# Recognition of 5-hydroxyisourate hydrolase by a nanobody

A surface that mixes hydrocarbon with polar groups poses a double problem: a binder must cover the nonpolar parts while compensating any polar atoms it strips of water. This site on mouse 5-hydroxyisourate hydrolase combined strands bearing leucines and histidines with loops offering charged side chains and exposed backbone.

Target sequence: MATESSPLTTHVLDTASGLPAQGLCLRLSRLEAPCQQWMELRTSYTNLDGRCPGLLTPSQIKPGTYKLFFDTERYWKERGQESFYPYVEVVFTITKETQKFHVPLLLSPWSYTTYRGS

Starting nanobody: EVQLVESGGGVVQPGGSLRLSCAASGFTFSDNAMYWYRQAAGIERELIASISSGGTIRYVDSVKGRFTISRDNSENTMYLQMNSLRAEDTGLYYCAKLDSLILLNLPDPDDGWYVWGQGTLVTVSS

A model of the two together, with the target as the first chain:
Amino acid sequence: MATESSPLTTHVLDTASGLPAQGLCLRLSRLEAPCQQWMELRTSYTNLDGRCPGLLTPSQIKPGTYKLFFDTERYWKERGQESFYPYVEVVFTITKETQKFHVPLLLSPWSYTTYRGS
Amino acid sequence: EVQLVESGGGVVQPGGSLRLSCAASGFTFSDNAMYWYRQAAGIERELIASISSGGTIRYVDSVKGRFTISRDNSENTMYLQMNSLRAEDTGLYYCAKLDSLILLNLPDPDDGWYVWGQGTLVTVSS
């Protein structure tokens, strides 16, 4: 109920196991214009279904450049799996505070795919 | 072509048991993780249990200890044993697997990541 109003969502699939990626650490940041520094807004972990409810609330959203950081190397190491990327970052711009964004991640040890969904 | 056919749904009293089956064809069953989702009226589908190709099992907390997922690779069949059923377990139960074309299609909405069965109805009522 509360999460259907979230302006930013993600969904992570572990393509090696074929299951949603549970326990993947995500950090959401926004770029602060004066110093061009990333301000971390939230750290969260994906749930059983590979999602992070409440990643960004309607009261927190404002126009700007955002980054989703996925701690993928730690995720793979905890599962005894070697991987190529030390992490994955997805950078995007929100231009209107009324917009909603879905950013899925299809993750394997040696590749990743992301796209803007609904 | 990929087919998933659920069976075993029905009407049962609270505290009762049901065993669901998902008969699979059109793909190498033993190489694929398999999922059970359920959908109550007016609510989006929720993942309730999964089993990897290697036998790793996950449950959502609300069914842990009451439901048991299993697979029989020689019969290309996945099962869900549901014990101690409650009224809130009422819903349409689906089996699912990943669509092998996911990276080509990048489905949206992302419930299109999966190939779904038709569902089997479970009703828990007195």

All structures and binding effects described here were predicted by computation, and none was measured. Residues are numbered sequentially along each chain, not by an antibody scheme.

Initially, the binder's CDR3 loop reached from the target's strands to its C-terminal Ser118, while CDR1, CDR2 and framework residues met the target around Leu19 and Leu48. Each mutant was made from, and compared with, the baseline, meaning the best design up to that point.

## Tyrosine 59 to asparagine

With binder tyrosine 59 changed to asparagine, predicted affinity probably fell, and the baseline stood. Either side chain at this CDR2 position only grazed target Leu48, so local contacts offered no explanation. Any penalty may have been indirect, as binder Asp108 and Asp110 lost hydrogen bonds to the target's Ser118 backbone and His11, respectively.

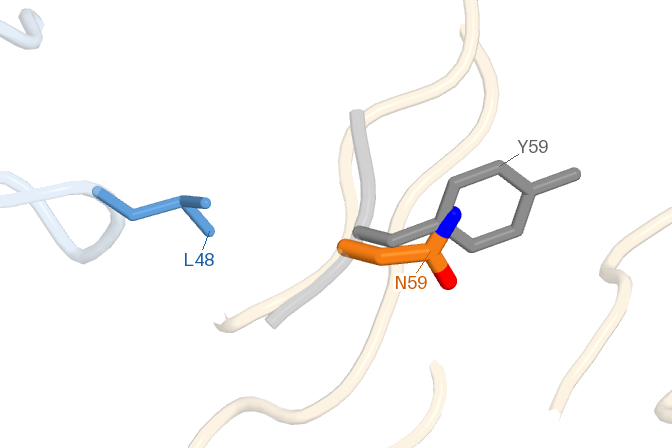
Binder tyrosine 59 (old side chain, gray) to asparagine (new, orange), with Leu48 of the target (blue). Here and below, any dashes link polar atoms that lie close in one sampled model; the text goes by what most predictions agree on, which may be fewer bonds.

## Leucine 98 to methionine and leucine 103 to histidine

Changing CDR3 leucines 98 and 103 to methionine and histidine, respectively, raised predicted affinity, and this mutant became the baseline. Met98 retained contact with target Leu13 and Gly18 and also reached Thr15, plausibly through its longer, flexible chain. His103 stayed against target Leu106, while binder Tyr114 gained contact with target Leu13. Neither substitution could be credited separately.

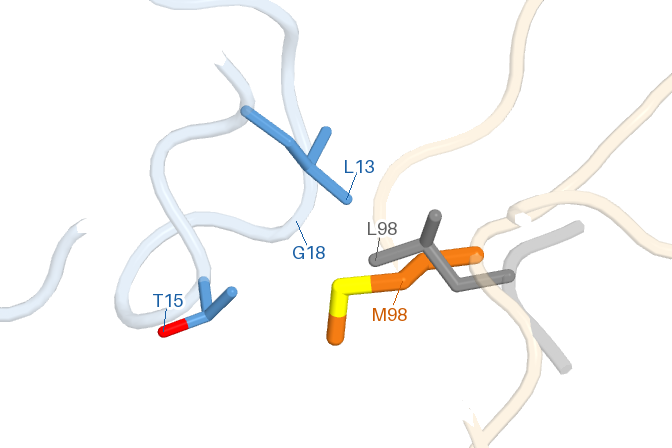
Binder leucine 98 to methionine, with target Leu13, Thr15 and Gly18.

## Alanine 33 to histidine and aspartate 108 to serine

When binder alanine 33 became histidine and aspartate 108 became serine, predicted affinity fell sharply, and both substitutions were discarded. The complex could no longer be modelled reliably. In the baseline, Ala33 of CDR1 had rested on target Leu19, and Asp108 had hydrogen-bonded to target Ser118. Crowding by the histidine ring, loss of the carboxylate, or both could have been responsible.

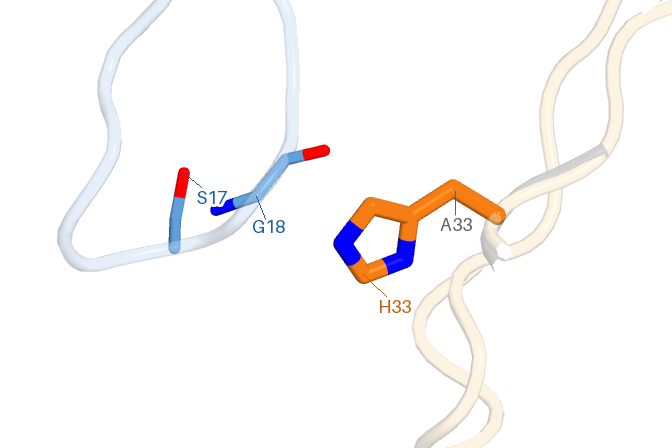
Binder alanine 33 to histidine, with target Ser17 and Gly18 and the old binder superimposed on the new pose.

## Aspartate 108 to proline

Substituting proline for CDR3 aspartate 108 lowered predicted affinity, so aspartate stayed. The proline lay against target Tyr115, giving up contact with Gly117 and hydrogen bonds to Ser118. Binder Met98 also withdrew from target Thr15 and Gly18, suggesting that in this version of the loop, proline's constrained backbone disturbed the fit well beyond its own position.

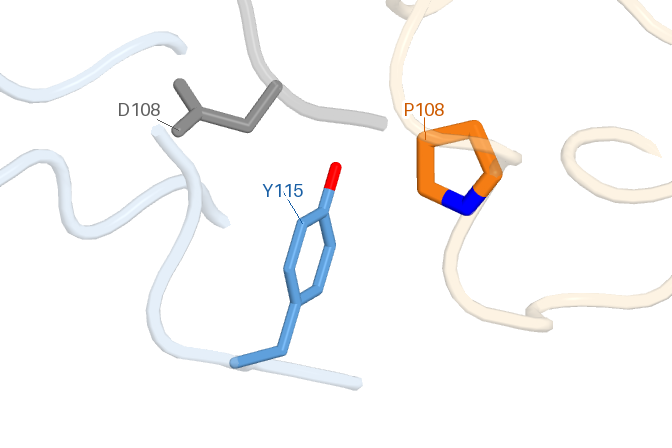
Binder aspartate 108 to proline, with target Tyr115 and the old binder superimposed on the new pose.

## Arginine 58 to tyrosine

Predicted affinity fell steeply on changing CDR2 arginine 58 to tyrosine, and the mutant was set aside. Arginine had hydrogen-bonded to target Gln22 and leaned on Leu48, a dual role suited to a flexible hydrocarbon stem with a polar tip. A rigid ring may have been unable to do both, although no dependable binding geometry emerged to show this.

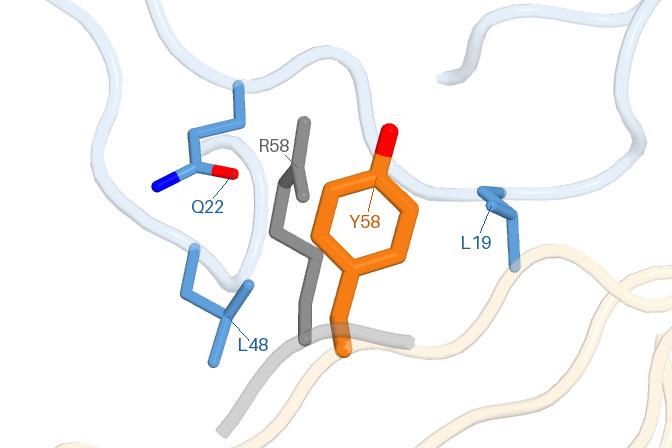
Binder arginine 58 to tyrosine, with target Leu19, Gln22 and Leu48.

## Tyrosine 35 to threonine

Changing CDR1 tyrosine 35 to threonine brought a rise in predicted affinity and a new baseline. Tyrosine had covered target Gly18, Leu19 and Pro20 and hydrogen-bonded to the Gly18 backbone, whereas threonine merely brushed Leu19. Binder Leu104 replaced binder Leu106 against target Tyr115, and binder Tyr37 lost its hydrogen bond to target Asp49. These contacts did not explain the gain; perhaps a smaller residue let the surfaces meet with less strain.

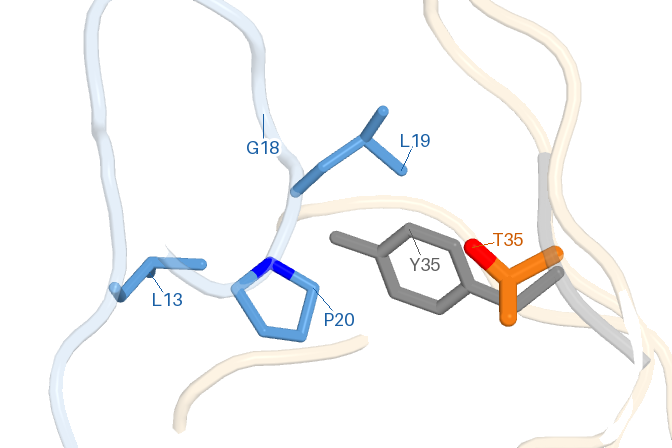
Binder tyrosine 35 to threonine, with target Leu13, Gly18, Leu19 and Pro20.

## Isoleucine 102 to leucine

The substitution of CDR3 isoleucine 102 to leucine lowered predicted affinity and was not kept. Both isomers touched target Leu106, and binder Tyr37 even regained its hydrogen bond to target Asp49, leaving the fall without an obvious cause. Isoleucine branches nearer the backbone, a shape that may have suited this nonpolar spot better.

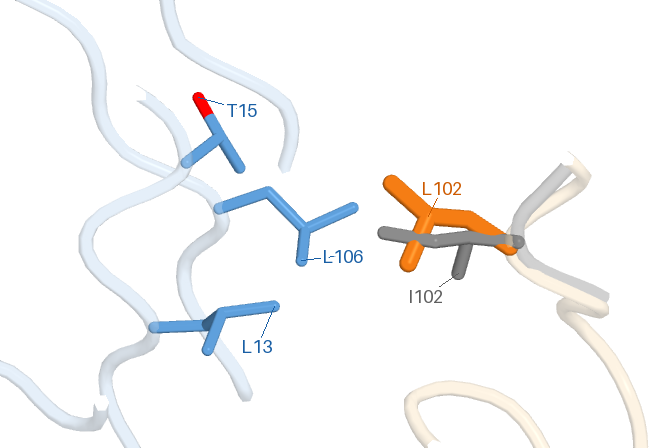
Binder isoleucine 102 to leucine, with target Leu13, Thr15 and Leu106.

## Aspartate 110 to glutamine

Predicted affinity held about level when CDR3 aspartate 110 became glutamine, and the baseline was retained. Glutamine remained against target His11 but lost the hydrogen bond to it and the salt bridge to target Arg51. Those interactions apparently yielded little net benefit, as can happen when pairing a charge only just repays the cost of removing its water.

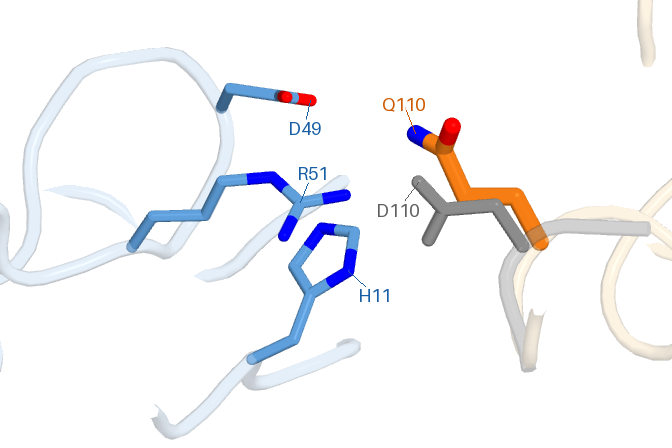
Binder aspartate 110 to glutamine, with target His11, Asp49 and Arg51.

## Threonine 35 to phenylalanine and tryptophan 113 to aspartate

Together, binder threonine 35 to phenylalanine and tryptophan 113 to aspartate caused a large fall in predicted affinity, and neither was adopted. The mutant's placement on the target was uncertain. Trp113 of CDR3 had spanned target His11, Val12, Leu13, Pro104 and Leu106 while hydrogen-bonding to Tyr115. A small carboxylate would be a poor cover for that largely nonpolar patch, but renewed bulk at binder position 35 may also have contributed.

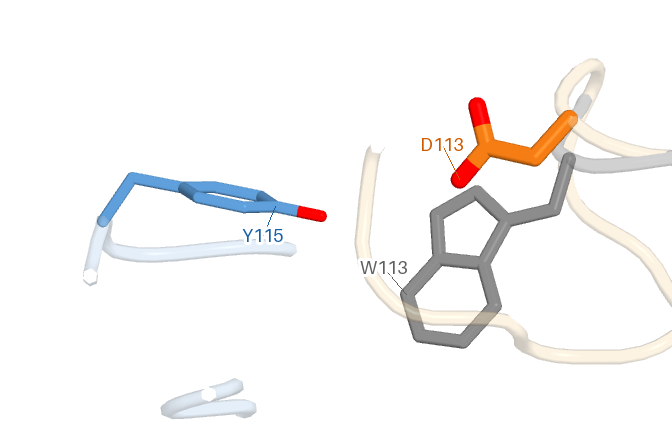
Binder tryptophan 113 to aspartate, with target Tyr115 and the old binder superimposed on the new pose.

## Proline 109 to asparagine

With CDR3 proline 109 changed to asparagine, predicted affinity rose, and the substitution joined the baseline. Proline had rested on target Tyr115, while asparagine scarcely reached Ser118. The benefit seemed to lie elsewhere: binder His103 now met target Leu106 and hydrogen-bonded to target Thr113, which the binder's own Leu106 also contacted. Removing the proline ring may have let the loop settle against the strands.

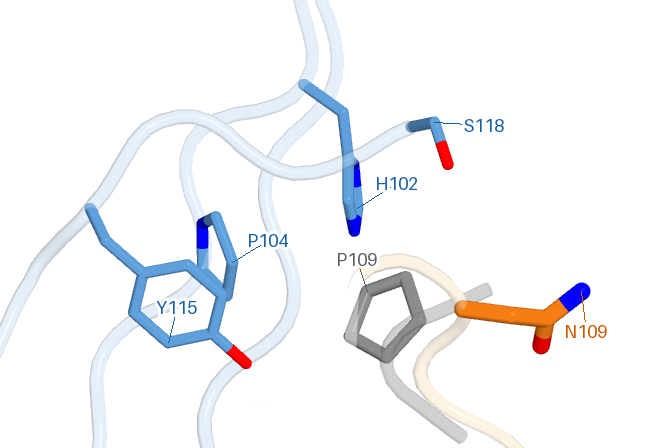
Binder proline 109 to asparagine, with target His102, Pro104, Tyr115 and Ser118.

## Threonine 35 to tyrosine

Returning binder threonine 35 to tyrosine made predicted affinity fall, so threonine remained. The ring again covered target Gly18, Leu19 and Pro20 and formed hydrogen bonds to the backbone there. However, binder Leu47 lost contact with target Pro20, binder Ser50 left target Leu19, and binder His103 lost its hydrogen bond to target Thr113. Tyrosine appeared to win its local contacts at the expense of the wider fit.

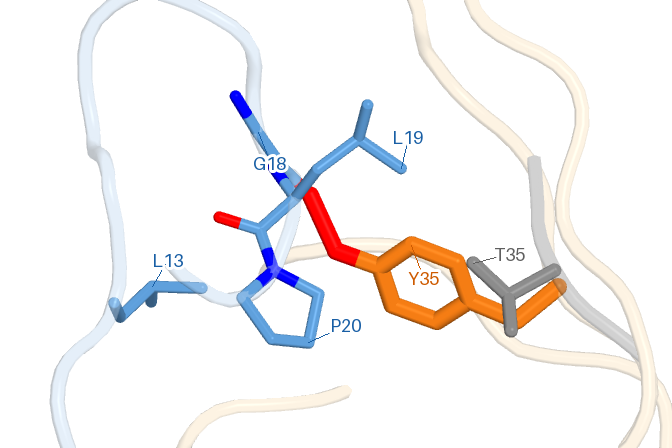
Binder threonine 35 to tyrosine, with target Leu13, Gly18, Leu19 and Pro20.

## Leucine 106 to proline and aspartate 108 to proline

Prolines in place of CDR3 leucine 106 and aspartate 108 left predicted affinity essentially unchanged and were not carried forward. Pro106 kept contact with target Tyr115 and exchanged target Thr113 for target Leu106. In this baseline, binder residue 108 bonded to target Ser118 through its backbone, and proline preserved that arrangement. This could explain why Pro108 was tolerated here but not earlier, though the accompanying substitution might also have compensated.

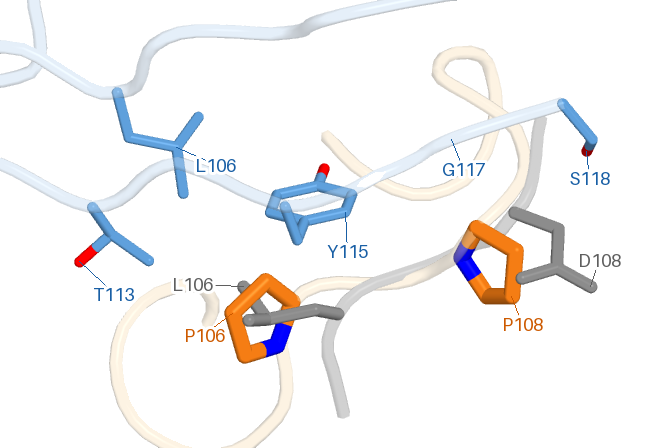
Binder leucine 106 and aspartate 108 to prolines, with target Leu106, Thr113, Tyr115, Gly117 and Ser118.

## Alanine 33 to glycine

Trimming CDR1 alanine 33 to glycine made no appreciable difference to predicted affinity, and alanine was kept. Contact with target Leu19 disappeared along with the methyl group, while a main-chain hydrogen bond formed with target Ser17. The loss and the gain may have roughly cancelled.

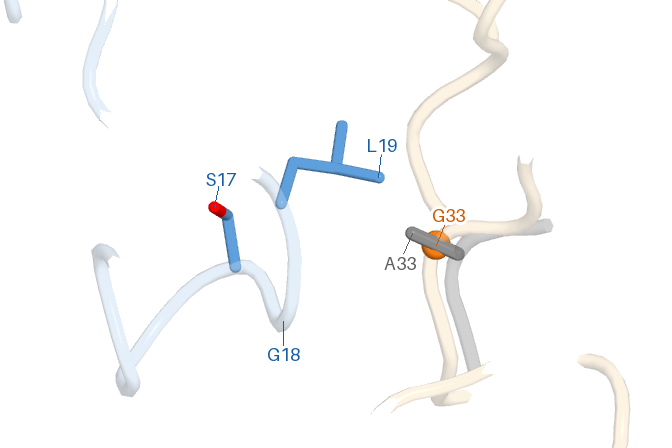
Binder alanine 33 to glycine, with target Ser17, Gly18 and Leu19.

## Methionine 98 to tyrosine

Predicted affinity fell when CDR3 methionine 98 became tyrosine, leaving the baseline in place. Both residues contacted target Leu13, Thr15 and Gly18. Farther along the loop, however, binder His103 lost its hold on target Leu106 and Thr113, and binder Leu106 also left that threonine. The bulky ring may have displaced a segment that methionine could accommodate.

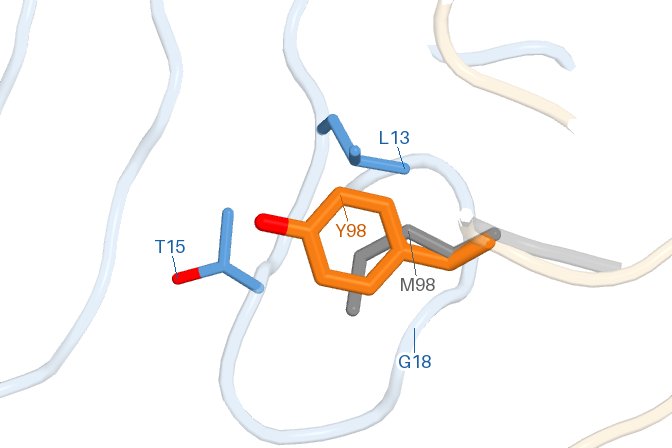
Binder methionine 98 to tyrosine, with target Leu13, Thr15 and Gly18.

## Leucine 106 to valine

After CDR3 leucine 106 was shortened to valine, predicted affinity stayed much the same, and the baseline kept leucine. Valine reached target Tyr115 but not Thr113, and binder His103 lost its contacts with target Leu106 and Thr113. New interactions, including a hydrogen bond from binder Arg58 to the backbone of target Pro20, may have offset these losses.

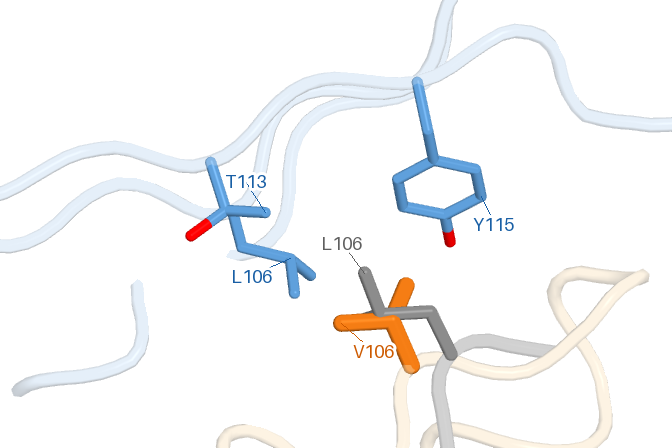
Binder leucine 106 to valine, with target Leu106, Thr113 and Tyr115.

## Proline 107 to methionine

Exchanging CDR3 proline 107 for methionine lowered predicted affinity, and the mutant was dropped. The proline's backbone had hydrogen-bonded to target Tyr115, whereas methionine only skimmed Ser118. Binder Asp108 also lost its main-chain pairing with target Ser118, and binder His103 its hydrogen bond to target Thr113. Proline's rigidity probably helped orient this stretch of backbone.

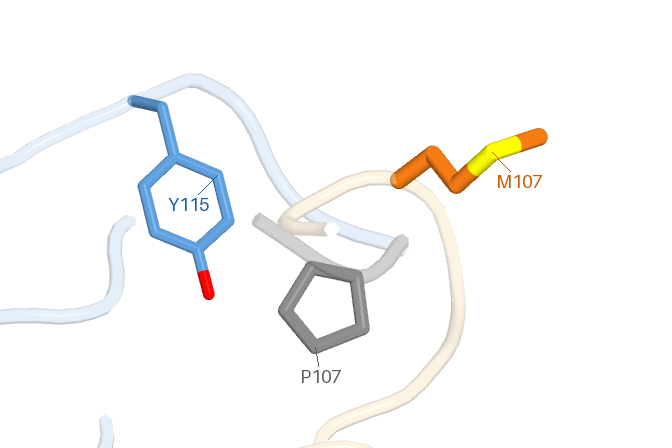
Binder proline 107 to methionine, with target Tyr115.

## The resulting design and the preferences of the site

The best design was the baseline established by proline 109 to asparagine, which also carried tyrosine 35 to threonine, leucine 98 to methionine and leucine 103 to histidine. Its predicted affinity was far above that of the starting nanobody, and its interface was modelled with confidence.

Final sequence: EVQLVESGGGVVQPGGSLRLSCAASGFTFSDNAMTWYRQAAGIERELIASISSGGTIRYVDSVKGRFTISRDNSENTMYLQMNSLRAEDTGLYYCAKMDSLIHLNLPDNDDGWYVWGQGTLVTVSS

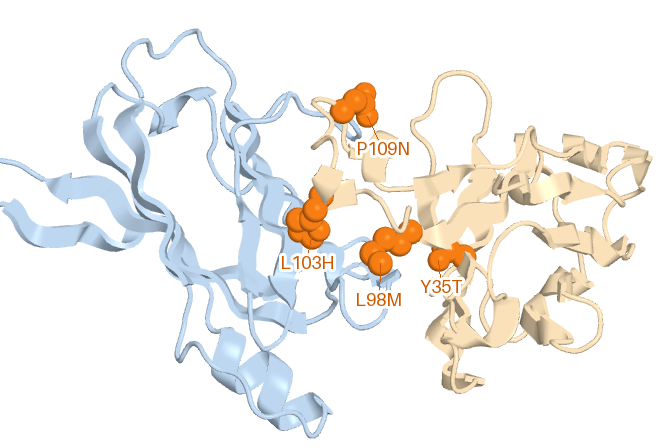
The final complex, with the target pale blue, the binder pale orange and side chains that differ from the start as orange spheres.

The predictions favored a binder whose CDR3 covered the target's nonpolar strand surface, with a large aromatic residue at 113, isoleucine rather than leucine at 102, and flexible methionine rather than tyrosine at 98. Histidine at 103 added a hydrogen bond to target Thr113, although neither it nor Trp113 was varied alone. Outside CDR3, they favored arginine at 58, spanning target Gln22 and Leu48, and small residues at 33 and 35 beside target Leu19.

Near the target's C-terminus, backbone shape appeared to matter most: the models preferred proline at binder position 107 but asparagine over proline at 109, while tolerating valine at 106 and neutral glutamine at 110. They argued against aromatic bulk at 35, 58 and 98 and, less conclusively, against histidine at 33, aspartate at 113 or replacing Asp108 alone with proline. Extra local contacts were no guarantee of higher predicted affinity when the rest of the interface had to shift to admit them.